# Reshaping a minibinder against YhcF, residue by residue

YhcF is a DNA-binding transcriptional regulator of the GntR family. The site considered here spans helices, strands and loops, and many of its side chains are polar or charged.

Target sequence: MQWNIDSERPVYIQLIEQIQAGIISGHYSLGDKLPSVRELAAQAGVNPNTMQRALSELEQTGLVYTHRTSGRYITSDVEMIRKLKKQSGKDIVLDFIERMKQIGYEKKDILEIVTKILGEMIE

Starting minibinder, 88 residues: QELTEPERDLESAAFSAVWYLQEAINGDDPEESAANLKKGEDEVADLTPAEFAYFMRYARGELSADDYAKLKEGFRDLIEKFGYTDNQ

The predicted pose of the binder on its target:
């Protein structure tokens, strides 16, 4: 997994988002054991306390579980992952639409250009 | 020398327990502090006595004397359960 942490937003929020993306994309498989807090922090280039906060937040949402004495694991709840993916996709589309409107596109023009570009993409 | 997977898991549990304790100490909300203390206890509740002694030594090395005293008060029931003393 490739981490991309910038200085514009709180680091622990970016960690949450990127771990969520790893789960959605399948980089972390359902039920898999995560690396330790120190290993994850080293991979991401962040303070272990910041990574612990990110993991604690993910645990509160149910995406990550702690098995005491054996580490942290990705949830096996497929419906939770589907819900996460759906919300993430919605947020991306809303942001895209807003940016297109800012440069002068109207709703119907956005749909037309998206349809055209999708038809041109190589599969 | 690299740690084995069980040793890494123990170190990780100890790290997280100390982290939760410090969040409980530094928090302003009594309900959140109590929840964080509970999460810290849960990280180390299922250890063997030898592993719990490792955790206590780890915590003593990581925390100020004042914070370590707060850990001993907050985890009093676990410390009694494991029979831990600072002389171990």
């Amino acid at each position: 997994m490739q981490w991309n942490i910038d200085s514009e937003r709180p680091v622990y929020i970016q960690l949450i988002e990127q771990i969520q993306a790893g789960i959605i994309s399948g980089h972390y498989s359902l039920g898999d054991k995560l690396p330790s807090v120190r290993e994850l922090a080293a991979q991401a280039g962040v303070n272990p306390n910041t990574m612990q906060r990110a993991l604690s937040e993910l645990e509160q949402t149910g995406l990550v579980y702690t098995h005491r004495t054996s580490g942290r694991y990705i949830t096996s709840d497929v419906e939770m992952i589907r819900k996460l993916k759906k919300q993430s996709g919605k947020d991306i589309v809303l942001d895209f639409i807003e940016r297109m409107k800012q440069i002068g596109y109207e709703k119907k023009d956005i749909l037309e250009i998206v349809t055209k570009i999708l038809g041109e993409m190589i599969e | 020398q690299e740690l084995t997977e069980p040793e890494r898991d123990l170190e990780s549990a100890a790290f997280s327990a100390v982290w939760y304790l410090q969040e409980a100490i530094n928090g302003d909300d009594p309900e959140e502090s109590a929840a964080n203390l509970k999460k810290g206890e849960d990280e180390v509740a299922d250890l063997t006595p030898a592993e719990f002694a490792y955790f206590m030594r780890y915590a003593r090395g990581e925390l100020s004397a004042d914070d370590y005293a707060k850990l001993k008060e907050g985890f009093r029931d676990l410390i009694e359960k494991f029979g831990y003393t600072d002389n171990q």

All structures and binding effects here are computed, not measured. Each round makes substitutions in the template, the best design so far.

## Round 1: E to L at position 5, E to P at position 43

This variant is predicted to lose affinity. Binder E5 and E43 give up salt bridges to target K33 and R72, respectively. The leucine settles against target T69, while the proline only grazes R68 and T69 and may strain the binder's second helix. The starting design remains the template.

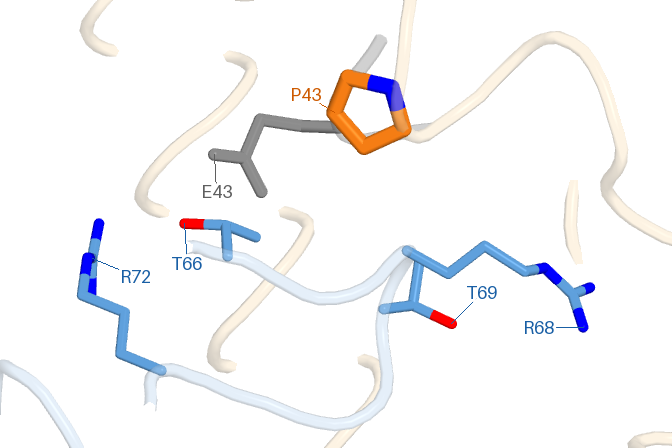
E to P at position 43, with the old side chain gray, the new one orange, and target T66, R68, T69 and R72 blue. Throughout, dashed lines are the polar contacts of just the one model drawn; the text counts only contacts that most of the models share.

## Round 2: F to A at position 15, Y to N at position 58

As a result of these substitutions, predicted affinity decreases sharply. In the template, F15 nestles among target V37, R38, P48, N49 and Q52, and Y58 hydrogen-bonds to target R38. The variant cannot be placed reliably. Alanine would probably leave a cavity, though either change could be responsible. Both are dropped.

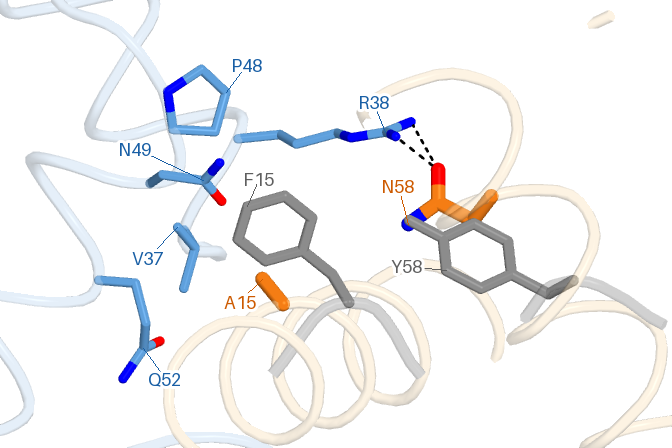
F to A at position 15 and Y to N at position 58, with target V37, R38, P48, N49 and Q52.

## Round 3: E to D at position 11

The D11 variant is expected to bind much less strongly. Binder E11 forms a salt bridge with target R38, and aspartate offers the same charge on a shorter side chain. No dependable pose emerges, so contacts cannot explain the drop. The template stands.

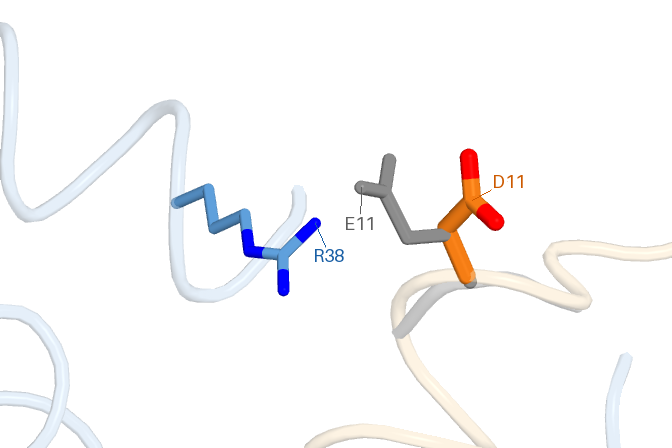
E to D at position 11, beside target R38.

## Round 4: E to D at position 11, G to S at position 40

When this pair enters the template, modelled binding declines steeply. Binder G40 has no steady contact with the target, and the variant's placement is uncertain. Serine evidently does not rescue the aspartate, and neither is kept.

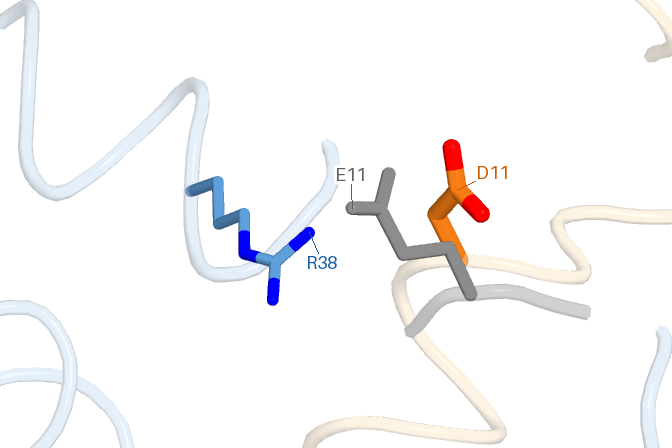
Target R38 with the E to D substitution at position 11.

## Round 5: R to G at position 8, D to N at position 46

This variant loses predicted affinity and is set aside. Binder R8 pairs with target E39, while binder D46 rests against target R68. The new pose is unclear, but glycine cannot make that salt bridge, and asparagine removes a negative charge beside an arginine.

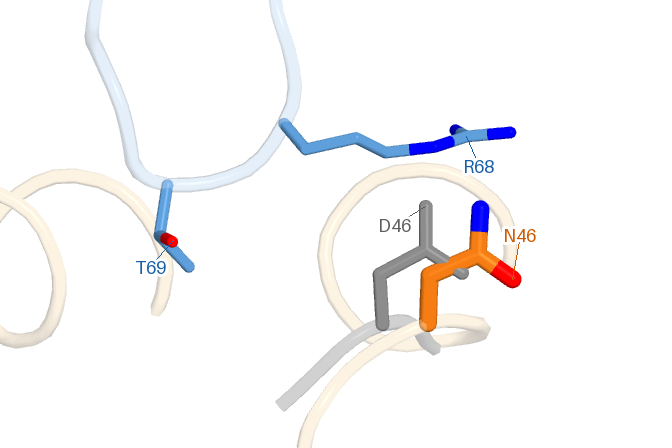
D to N at position 46, with target R68 and T69.

## Round 6: K to R at position 39, E to R at position 43

With these substitutions, computed affinity increases. Binder K39 only brushes target S56 and Q60, whereas R39 lies against Q60. Position 43 trades its salt bridge to target R72 for one to E59 and contacts T66, although its positive charge now sits near R72. Binder E11 and A13 also gain packing against target R38 and T69, respectively.

The new contacts seem to outweigh the repulsion, but neither arginine can be credited alone. Both join the template.

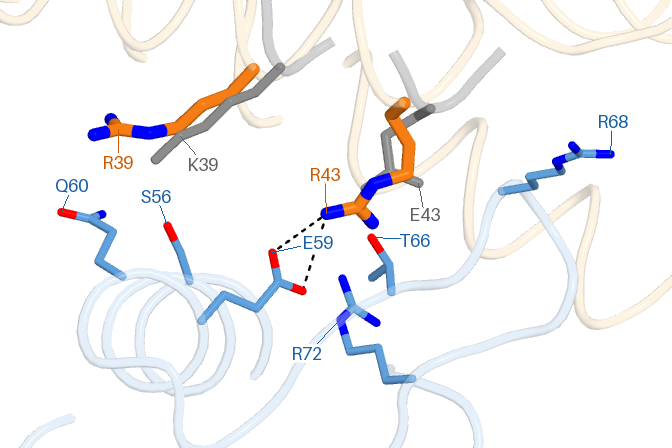
K to R at position 39 and E to R at position 43, with target residues including E59, Q60, T66 and R72.

## Round 7: W to Y at position 19, R to T at position 43

The prediction is that this variant binds far less strongly. Binder W19 spreads across target N49, Q52, R53 and S56. Tyrosine offers less surface, and threonine cannot replace the salt bridge to target E59. Without a trustworthy pose, both explanations are tentative. The template is unchanged.

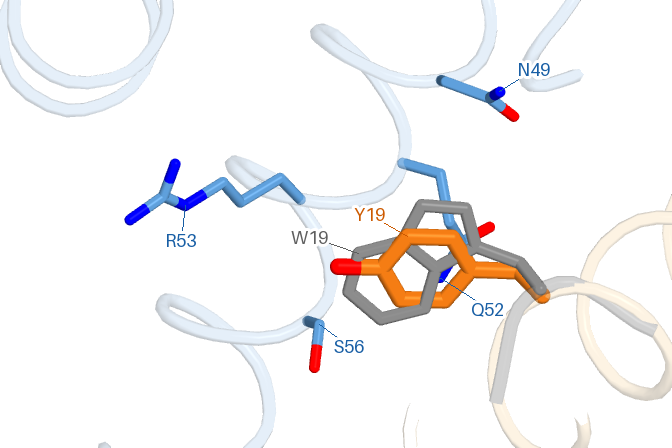
W to Y at position 19, with target N49, Q52, R53 and S56.

## Round 8: R to W at position 43, Y to F at position 58

When these substitutions are introduced, predicted binding declines sharply. Position 43 leaves target E59 and T66 to lie against R68 and T69, hydrogen-bonding to the R68 backbone. Binder F58 lacks the hydroxyl that bonds to target R38.

Despite some new contacts elsewhere, binder W19 loses touch with target N49, and binder Y20 loses its hydrogen bond to target S56. The added packing apparently cannot cover these losses, and the pair is discarded.

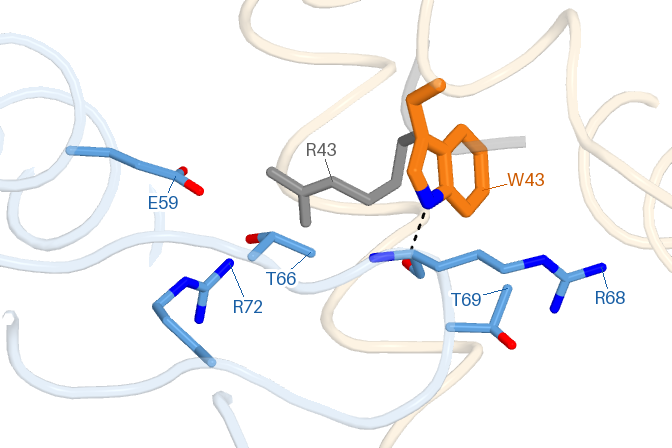
R to W at position 43, with target E59, T66, R68, T69 and R72.

## Round 9: F to W at position 15

The W15 variant is predicted to lose much of its affinity. It has no reliable pose, but the larger ring may not fit among target V37, R38, P48, N49 and Q52. Together with round 2, this suggests a space sized for phenylalanine, which stays.

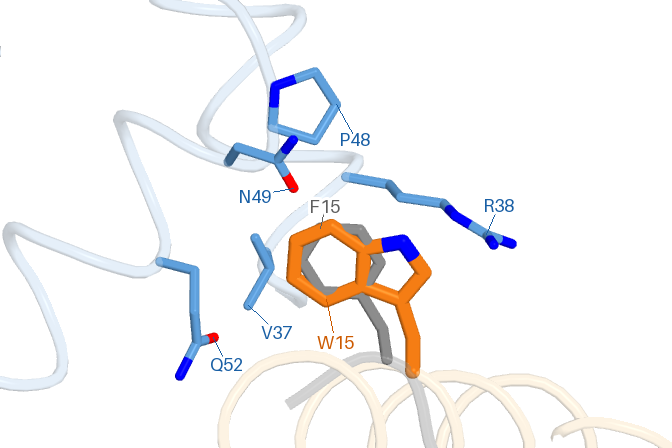
F to W at position 15, with target V37, R38, P48, N49 and Q52.

## Round 10: E to R at position 5, S to E at position 12

As a result of this pair, modelled affinity decreases. Binder S12 hardly reaches target S36, V37 and R72. Glutamate contacts S36 and V37, hydrogen-bonds to the V37 backbone and forms a salt bridge with R72.

However, position 5 swaps its salt bridge to target K33 for packing and a hydrogen bond at T69, and binder F15 loses contact with target R38. Either substitution could carry the cost, and neither is kept.

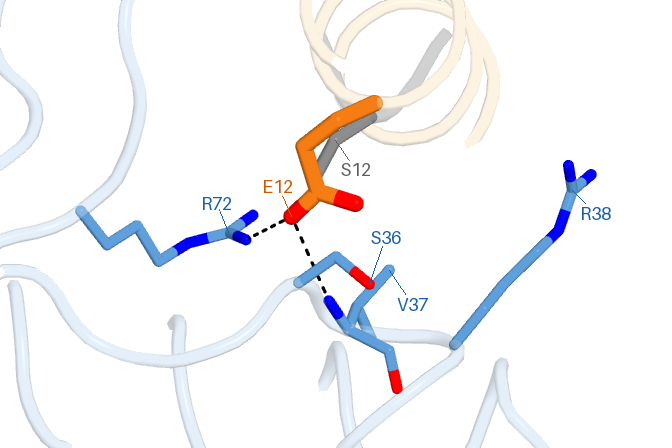
S to E at position 12, with target S36, V37, R38 and R72.

## Round 11: E to D at position 11

This time the D11 variant is expected to bind more strongly. Like glutamate, aspartate lies against target R38 and forms a salt bridge with it. Binder A13 loses contact with target T69, and binder R43 loses its bridge to target E59, so the contacts do not explain the gain.

The only difference from round 3 is the binder's R39 and R43, which suggests that the effect depends on the surrounding sequence. D11 enters the template.

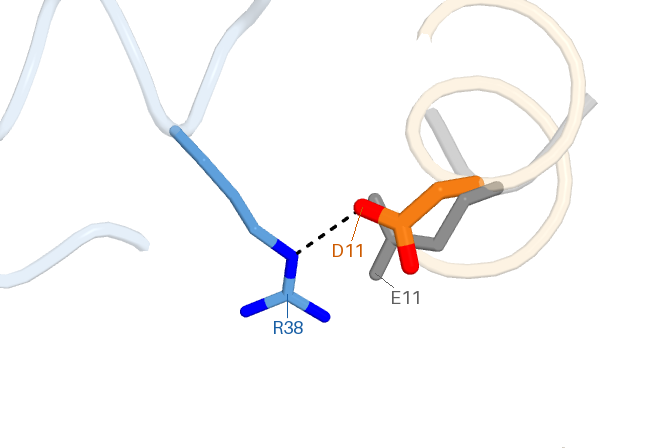
E to D at position 11, shown with target R38.

## Round 12: D to V at position 11

When valine is introduced, computed binding declines steeply. The pose is uncertain, but valine has no charge to offer target R38, and its branched side chain tends to suit helices poorly. Aspartate stays.

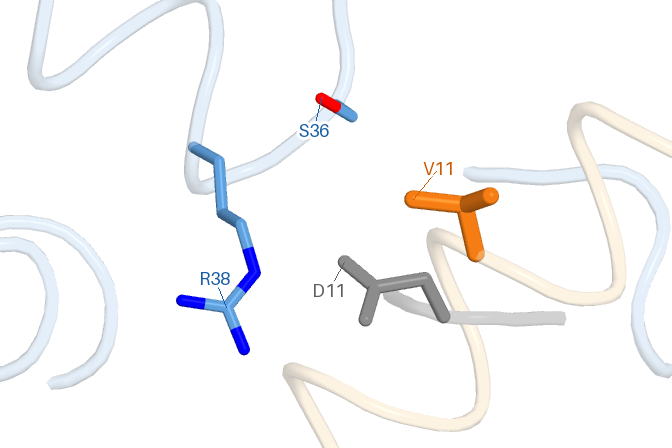
D to V at position 11, with the variant laid onto the earlier design's pose beside target S36 and R38.

## Round 13: R to Q at position 39, R to W at position 43

This variant loses a great deal of predicted affinity. Binder R39 contacts target Q60, while binder R43 touches target T66 and hydrogen-bonds to the R68 backbone. Their replacements yield no convincing pose. Tryptophan at 43 again accompanies a large loss, though never as the sole change. Both arginines remain.

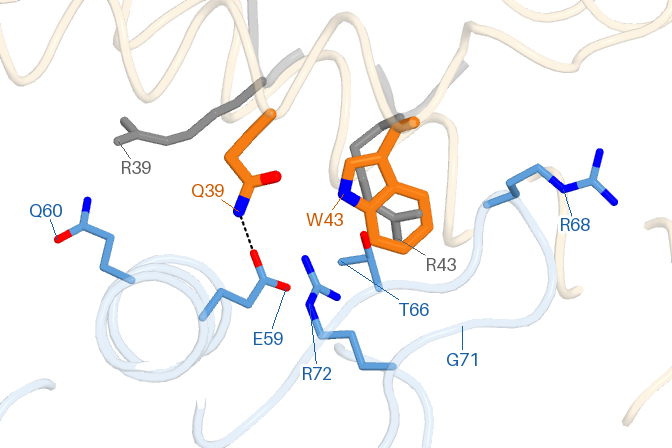
R to Q at position 39 and R to W at position 43, with target residues including E59, Q60, T66 and R68.

## Round 14: E to D at position 5, R to H at position 39

With these substitutions, predicted affinity decreases greatly. Both shorten a side chain, which might put target K33 beyond position 5 and target Q60 beyond position 39. The variant's placement is too uncertain to confirm this, and the template holds.

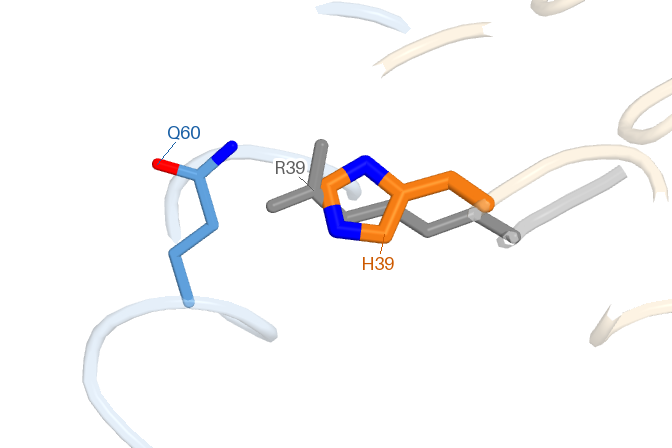
R to H at position 39, beside target Q60.

## Round 15: D to E at position 11, W to Y at position 19

This variant is expected to bind far less strongly. Binder E11 keeps the salt bridge to target R38 but loses the packing against it. Tyrosine covers target Q52 and R53, whereas tryptophan also reaches N49 and S56. That smaller footprint plausibly adds to the cost of undoing round 11. Neither change is kept.

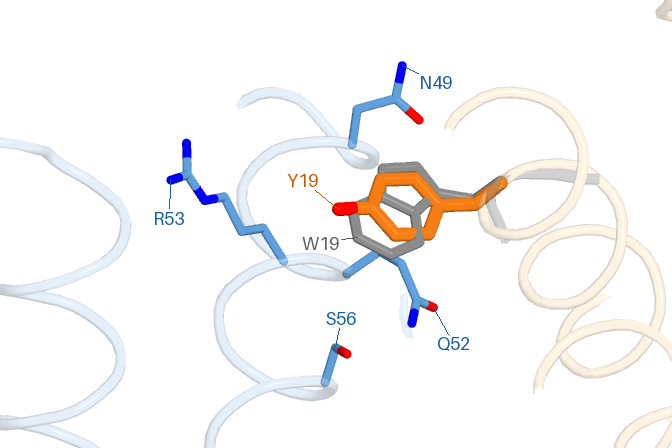
W to Y at position 19, alongside target N49, Q52, R53 and S56.

## Round 16: W to Y at position 19, E to T at position 62

When this pair goes into the template, modelled binding declines sharply. Binder E62 makes no steady target contact, and the variant has no clear pose. Suspicion falls on losing tryptophan's broad contact with the target helix, although tyrosine is never tested alone. The template stands.

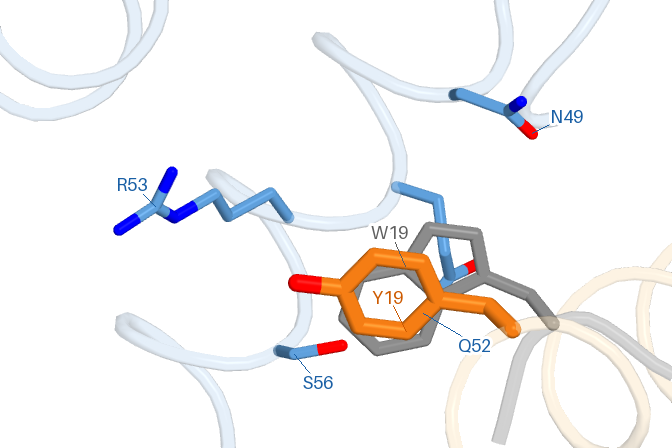
Target N49, Q52, R53 and S56 with the W to Y substitution at position 19.

## Round 17: S to D at position 12, D to W at position 46

This variant gains predicted affinity. Where serine makes only glancing contact, binder D12 rests on target S36, hydrogen-bonds to the V37 backbone and forms a salt bridge with R72. Binder D46 by now just skims target R68, but tryptophan lies against T66 and R68, and its backbone hydrogen-bonds to R68.

Binder R43 regains its bridge to target E59, exchanges packing on T66 for a hydrogen bond, and no longer crowds R72. Binder A13 returns to target T69, while binder D11 loses its packing against target R38. Better charge pairing and broader packing may both contribute, and both substitutions are carried forward.

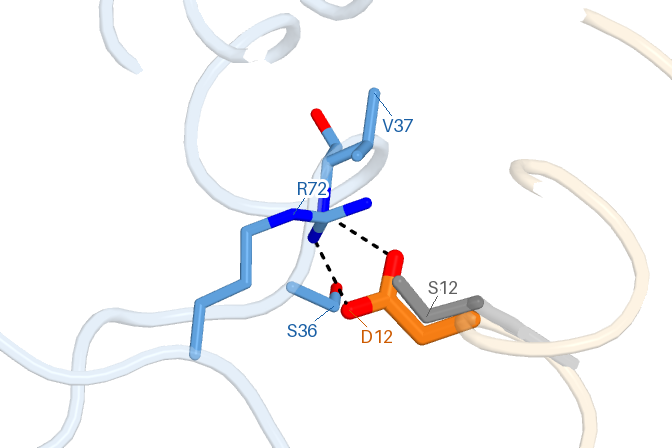
S to D at position 12, with target S36, V37 and R72.

## Round 18: R to I at position 8

As a result of this substitution, computed affinity decreases. Binder R8 now scarcely meets target E39, and isoleucine finds a contact with target T69. However, binder E5 and D9 both lose their salt bridges to target K33, and D9 leaves target S70. Binder R43 also moves back near the like charge of target R72. These wider shifts probably outweigh the local gain, so R8 stays.

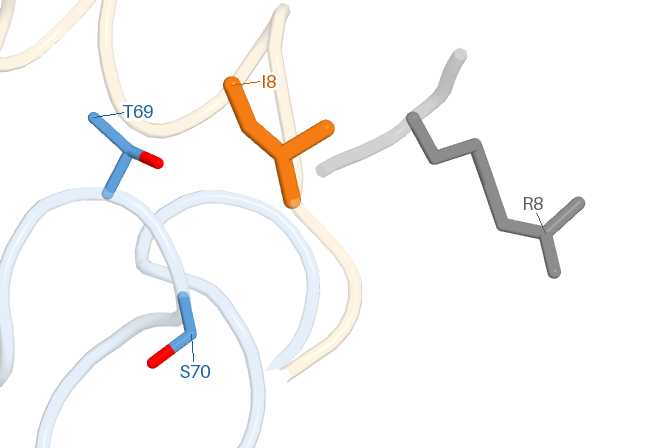
R to I at position 8, with the old binder laid onto the new pose beside target T69 and S70.

## The final design

The best design is the template from round 17, carrying D11, D12, R39, R43 and W46. It is predicted to bind far better than the start, with a confidently modelled interface.

Final sequence: QELTEPERDLDDAAFSAVWYLQEAINGDDPEESAANLKRGEDRVAWLTPAEFAYFMRYARGELSADDYAKLKEGFRDLIEKFGYTDNQ

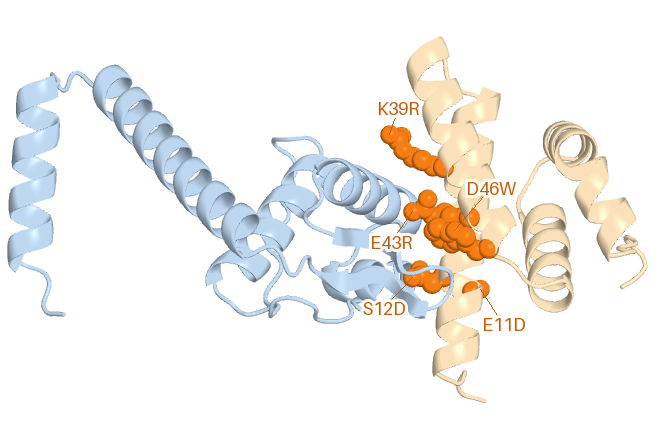
The whole final complex, with the target pale blue, the binder pale orange, and side chains that differ from the start as orange spheres.

## What this target wants from a binder

On the binder's first helix, the predictions favor an aromatic core: phenylalanine at 15 against target V37, P48, N49 and Q52, and tryptophan at 19 across N49, Q52, R53 and S56. Binder S16 and Y20, never varied, add hydrogen bonds. Acidic side chains suit positions 5 and 9, facing target K33, and position 12, facing target R72. Aspartate at 11 is favored only once R39 and R43 are present.

On the second helix, the predictions favor those arginines, facing target Q60 and E59, and tryptophan at 46 against target T66 and R68. All arrive in paired substitutions, so their individual worth is uncertain.

The clearest things to avoid are tryptophan at 15, valine at 11 and isoleucine at 8. Paired changes also argue against alanine at 15, tyrosine at 19, proline or tryptophan at 43, and giving up the salt bridges to target K33.